The target is inorganic diphosphatase from an Altiarchaeales archaeon.

Target sequence: MKILVETPKYSFKKYRKKRRGYAVDLVSPIPTPFNYGIILNTKADDGLPQDAIILGEKQPQGRELEAEKLGVACFTDEGIQDNKIIVSTKKRVDWQDKIKINLFFHVYSLYKKIVGLTTKGRIPDTRFEGIIFEGA

Starting minibinder: QPLSPLLSILERLARRFVVATRLQVQLEAEREEEAREGDDDDDDDDDDDDEEERRRRRRRRARVAITIAVFLALLRLIRYLRRRYQQ

Backbone model:
Amino acid sequence: MKILVETPKYSFKKYRKKRRGYAVDLVSPIPTPFNYGIILNTKADDGLPQDAIILGEKQPQGRELEAEKLGVACFTDEGIQDNKIIVSTKKRVDWQDKIKINLFFHVYSLYKKIVGLTTKGRIPDTRFEGIIFEGA
Amino acid sequence: QPLSPLLSILERLARRFVVATRLQVQLEAEREEEAREGDDDDDDDDDDDDEEERRRRRRRRARVAITIAVFLALLRLIRYLRRRYQQ
């Protein structure tokens, strides 16, 4: 799969590629423990390119990579399925990565609920439902 | 003490939540304003919509203030516990 890195590992800001450059999509209270971006030439259920969790070493914003699908992080955002495909260049997922992804998305879900309650006056249906790894 | 490293982590996390929440709320407000500005140039003499918009912004600002106050109270509690149980 061909992957575009939008958000380098350890970033406090999630980015989205625009026509020219990158815009901040979300400000996070914790740094992402993985690179984050999209799978090129795809569309997810929300009409945007398929989101990807990109395991491995930190990559710069705008880096294009070939990586293999290892699993899916199951997520619902404001009632819409918004799953993230877990990919890697290093072919395996260690138990530390599994823990990091789980902890991150539980915190991320809580954070989005707090922001939604603050900005809209109600708690959105935003939740993390777990990870499914292929071959596990 | 085992509590001192945990309290230090919790303090840093609470501070980051305050900062992130303030910035994210500001970002979302800016996006909403940009969307309305692009939409409203040609039909702008509706005072009822403007008043409702002001009420909505006021309620939102109140919710932001409450959220930040809760985080700051939590942060103050964590700092108090750190000082009481060693640093």

All structures and binding outcomes here come from computation, and none has been measured.

The first variant combines F17→Y and Q24→N in the binder's first helix, and predicted affinity falls sharply. In the starting design, F17 lies against the target's P29, V107, Y111 and I114, while Q24 touches its L26 and V115 and hydrogen-bonds to its V27 backbone. Tyrosine brings a hydroxyl into a greasy patch, and the shorter asparagine may not reach that backbone. The variant has no reliable modelled pose, so both explanations are inferences.

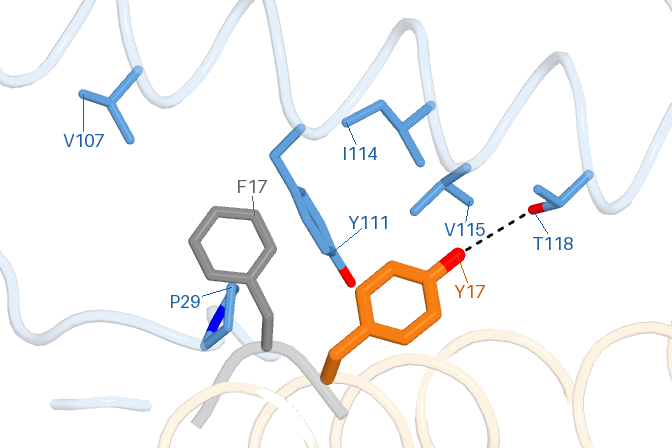
F17→Y near the target's P29, V107, Y111 and I114, with the old side chain gray, the new one orange and target residues blue. Only one of the repeated predictions is pictured each time, with dashes for its possible hydrogen bonds; the discussion ignores those that don't recur across predictions.

With F17→Y and R60→I, predicted binding is far worse than that of the current lead, still the starting design. R60, in the second helix, normally rests on the target's T119. Again no convincing pose emerges. Suspicion falls on the shared tyrosine, though it has not been tried alone.

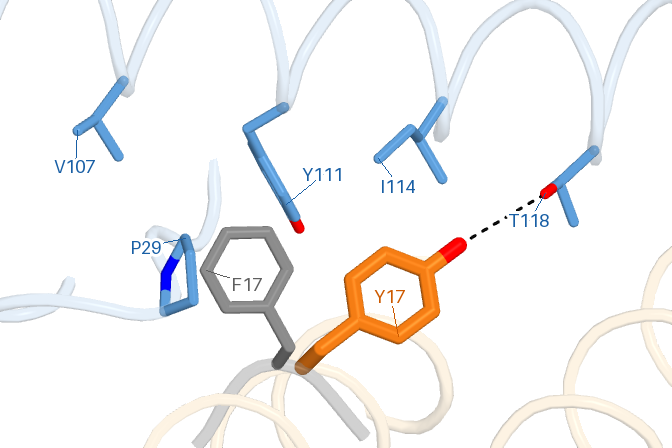
F17→Y beside the target's P29, V107, Y111 and I114.

With E28→R and T67→A included, the binder is expected to fall far short of the current lead. E28 hydrogen-bonds to the target's T119, and T67 to its T118. Arginine reverses the charge at one site and alanine removes the hydroxyl at the other, which may be why the variant cannot be placed with confidence.

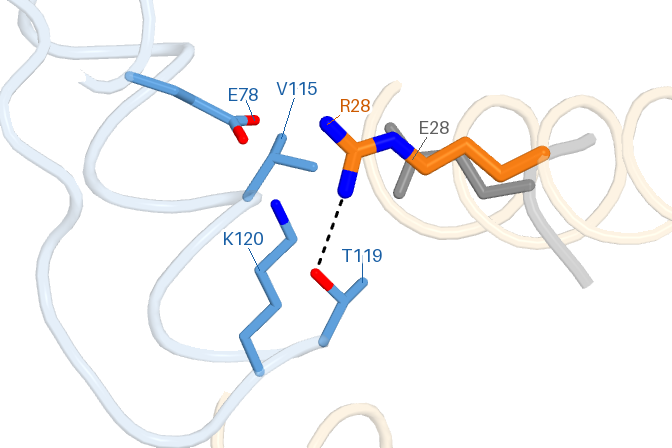
E28→R with the target's V115, T119 and K120.

Here's what E28→Q and R60→M do in the model: they lower affinity. M60 still rests on the target's T119, but Q28 only grazes V115 and T119, without the old hydrogen bond. The binder's V25 also loses touch with T119, suggesting a looser hold on this end of the target helix.

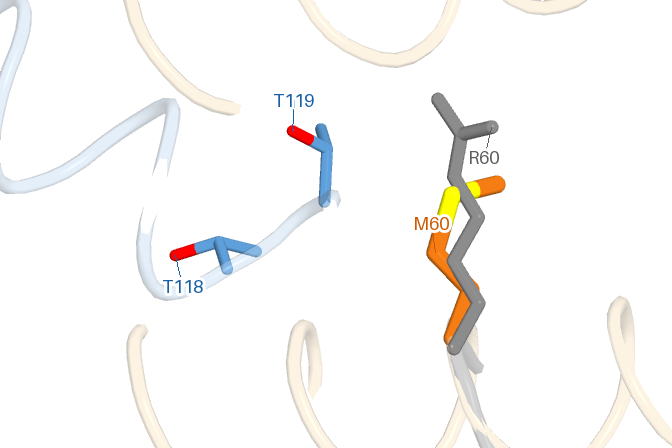
R60→M beside the target's T118 and T119.

After R16→G, T21→V and T67→I, computed binding is much weaker than the current lead's. Glycine gives up R16's contact with the target's F12 and most of its contact with P29. V21 settles against the target's Y111, which threonine only brushed, and the binder's V25 gains contact with T118. I67 touches T118 too, but cannot hydrogen-bond to it. The added nonpolar contact evidently does not make up for what is lost.

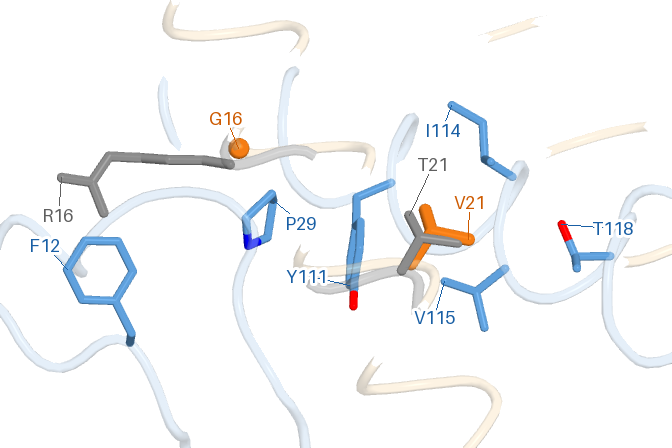
T21→V and R16→G with the target's F12, P29 and Y111.

A binder carrying R16→A and A20→T is predicted to underperform the current lead. A16 keeps contact with the target's P29 but not F12. T20 retains alanine's contacts with the target's V27, P29 and Y111, including a backbone hydrogen bond to Y111, and adds S28. Elsewhere, the binder's V25 gains T118, but L23 leaves V27 and E28 loses its bond to T119. The branched threonine may be nudging the helix out of a snug seat.

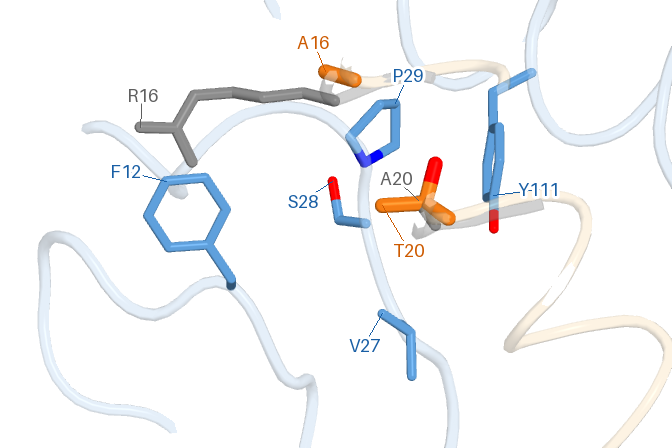
A20→T and R16→A with the target's F12, V27, S28, P29 and Y111.

Together, T21→V, L23→Q and T67→I cut predicted affinity steeply. V21 again meets the target's Y111, and Q23 lies on V27 as leucine did. I67, however, trades the hydrogen bond to T118 for glancing contact with I114 and T118, and the binder's R63 stops packing against T118. Every substitution of T67 so far has accompanied a large drop, hinting that its hydroxyl matters.

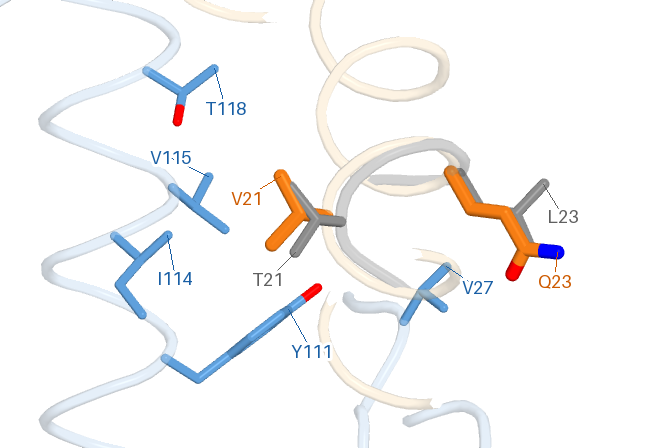
T21→V and L23→Q with the target's V27 and Y111.

Following R16→G, R31→M and V64→T, modelled binding is far below that of the current lead. R31 had hydrogen-bonded to the backbone of the target's V24 and D25 and formed a salt bridge with D25, none of which methionine's side chain can do. V64 had leaned on T118, and R16 on F12 and P29. With no dependable pose, the loss cannot be assigned to any one change.

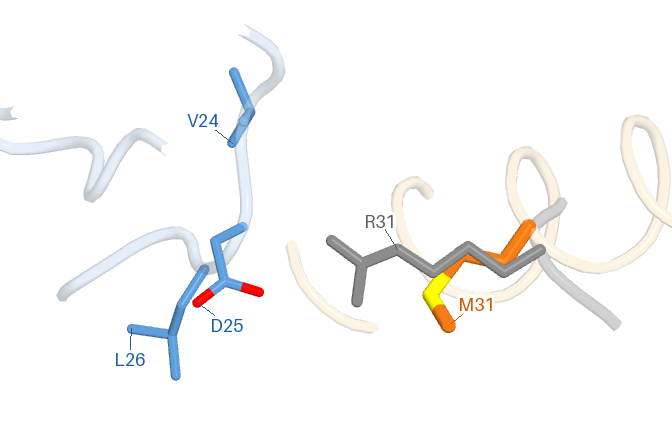
R31→M, laid onto the earlier design's pose, beside the target's V24, D25 and L26.

With R16→G, T21→V and R57→L, the binder is expected to outbind the current lead, and all three substitutions carry forward. G16 only skims the target's P29, V21 is as peripheral to Y111 as threonine was, and position 57 has no lasting target contact before or after. The binder's R63 gains a hydrogen bond to the target's L117 backbone, while V25 loses T119. These contacts do not clearly explain the gain. Still, R16→G and T21→V fared badly alongside T67→I, so that earlier drop probably reflects the isoleucine, the absence of L57, or both.

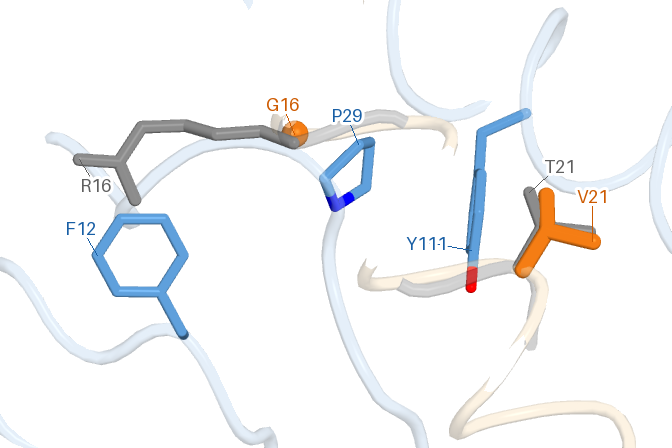
R16→G and T21→V near the target's F12, P29 and Y111.

Adding L13→T, A20→V and V64→Y to the new lead lowers predicted affinity greatly. L13 had lightly touched the target's I30 and V107, A20 had nestled among V27, P29 and Y111, and V64 had rested on T118. No trustworthy pose remains. Crowding is a plausible cause, since both valine at 20 and tyrosine at 64 need more room.

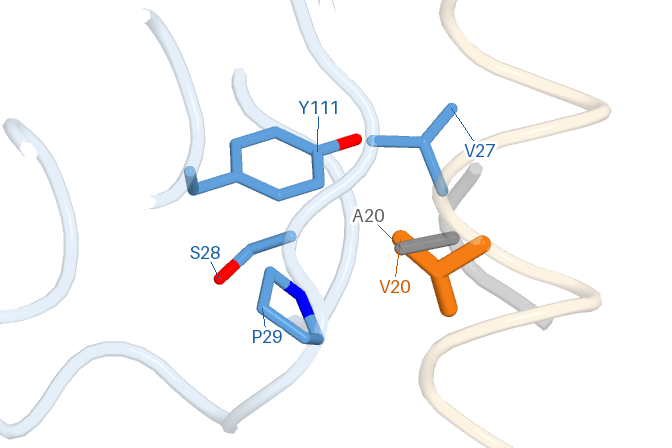
A20→V among the target's V27, S28, P29 and Y111.

After F17→I, A20→Y and Q24→W, computed binding is far poorer than the current lead's. Isoleucine removes the ring that covered the target's hydrophobic patch, tyrosine fills a site that suited a methyl group, and tryptophan replaces the amide bonded to the target's V27 backbone. Any of these could account for the lack of a credible pose.

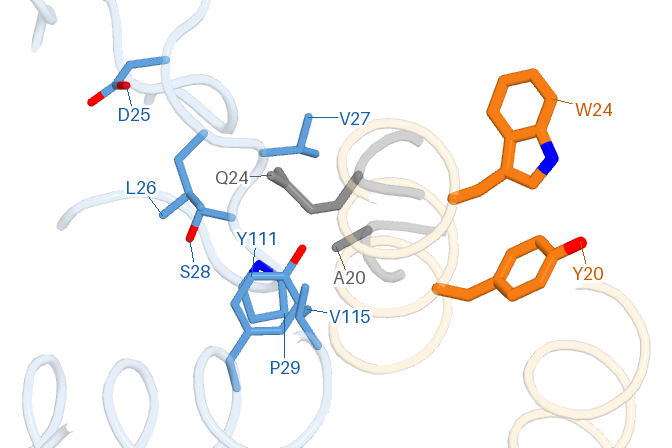
A20→Y and Q24→W, laid onto the earlier design's pose, near the target's L26, V27, P29, Y111 and V115.

When Q24→R and R60→I are included, the binder is predicted to trail the current lead by a wide margin, and its placement becomes uncertain. Arginine can donate hydrogen bonds, but its length and charge may fit badly between the target's L26 and V115. Isoleucine may also lack R60's reach toward the target's T119.

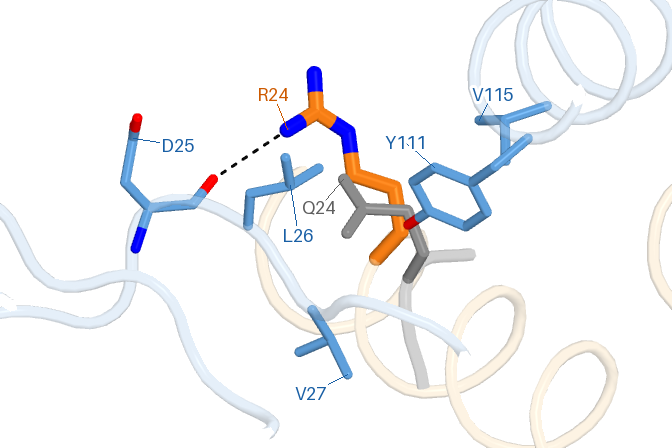
Q24→R near the target's L26, V27 and V115.

Here's what V64→T and F71→L do: they raise predicted affinity, and both join the current lead. T64 touches the target's T118 more lightly than valine did, and L71 gives up phenylalanine's contact with I114. Meanwhile, the binder's V21 now packs against the target's Y111. Trimming the second helix's contacts may let the first sit better, though neither substitution can be credited alone.

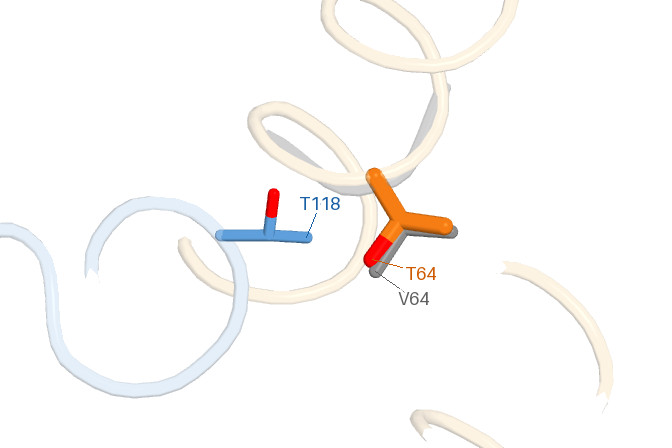
V64→T beside the target's T118.

With R31→M and D42→G, predicted binding is on par with the current lead, which stays unchanged. M31 loses arginine's contacts with the target's V24 and D25, and the binder's E28 loses its bond to T119. Position 42 sits in a loop, with no steady target contact either way. R31 therefore looks dispensable in this design, unless the loop change compensates.

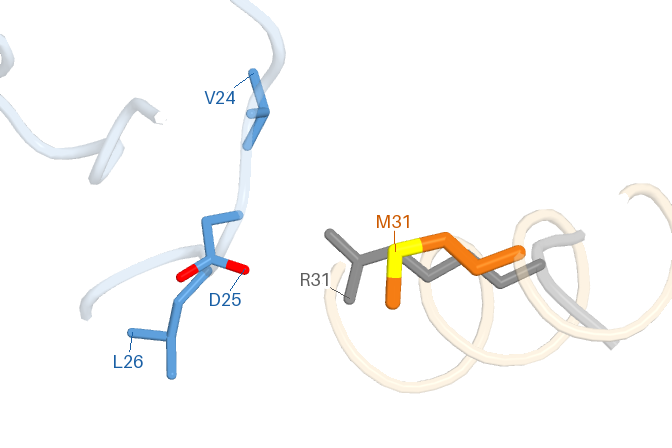
R31→M near the target's V24, D25 and L26.

A binder with I9→A, L23→Q and E28→Q is expected to track the current lead closely, and does not replace it. Position 9 makes no persistent target contact with either side chain. Q23 preserves leucine's contact with the target's V27, and this time Q28 keeps the hydrogen bond to T119. A negative charge at 28 appears unnecessary here.

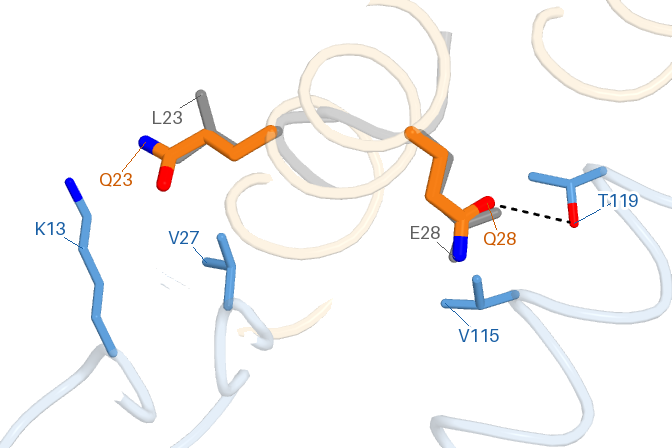
E28→Q and L23→Q with the target's V27 and T119.

Combining A20→K, Q24→M and R60→A sharply reduces predicted affinity and leaves no convincing pose. Lysine puts a long, charged chain into the tight site by the target's P29 and Y111. Methionine cannot reproduce Q24's bond to the V27 backbone, and alanine is probably too short to reach T119.

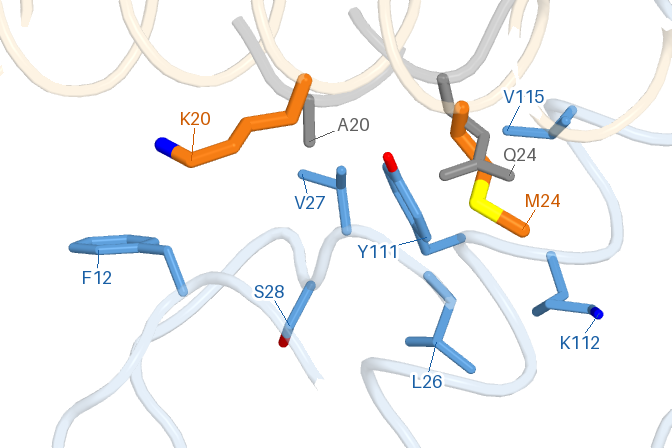
A20→K and Q24→M near the target's L26, V27, Y111 and V115.

The best design overall carries R16→G, T21→V, R57→L, V64→T and F71→L. It is predicted to bind better than the starting design, with a confidently modelled interface.

Final sequence: QPLSPLLSILERLARGFVVAVRLQVQLEAEREEEAREGDDDDDDDDDDDDEEERRRLRRRRARTAITIAVLLALLRLIRYLRRRYQQ

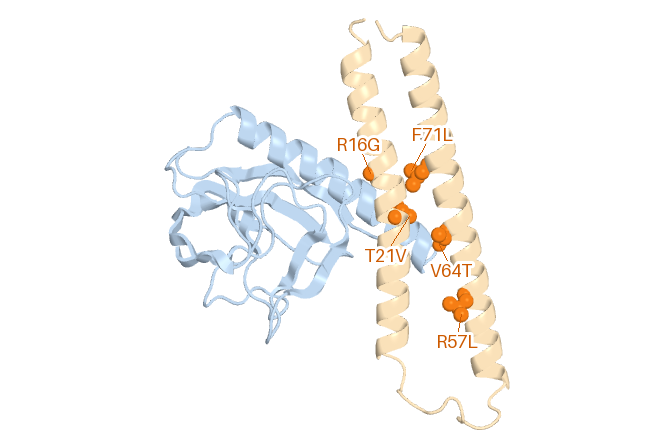
The whole final complex, with the target pale blue, the binder pale orange and side chains that differ from the start as orange spheres.

The predictions favor a binder whose first helix covers the target's hydrophobic surface. That means phenylalanine at 17 against P29, V107, L110, Y111 and I114, flanked by nonpolar L13 and V21. It also means a small alanine at 20, and glutamine at 24 to reach the target's V27 backbone.

On the second helix, they favor polar groups around the end of the target helix: T67 bonding to T118, R63 bonding to the backbone of L117, T118 and T119, and R60 resting on T119. There is more freedom at binder positions 16, 23, 31 and 71, and glutamine can stand in for glutamate at 28 in the best design.

The changes to avoid appear to be extra bulk at 20, replacing F17 or Q24, and removing the hydroxyl at 67. Variants that replace R60 also fare worse in the model. Each of these changes was tried only alongside others, so these preferences remain inferences.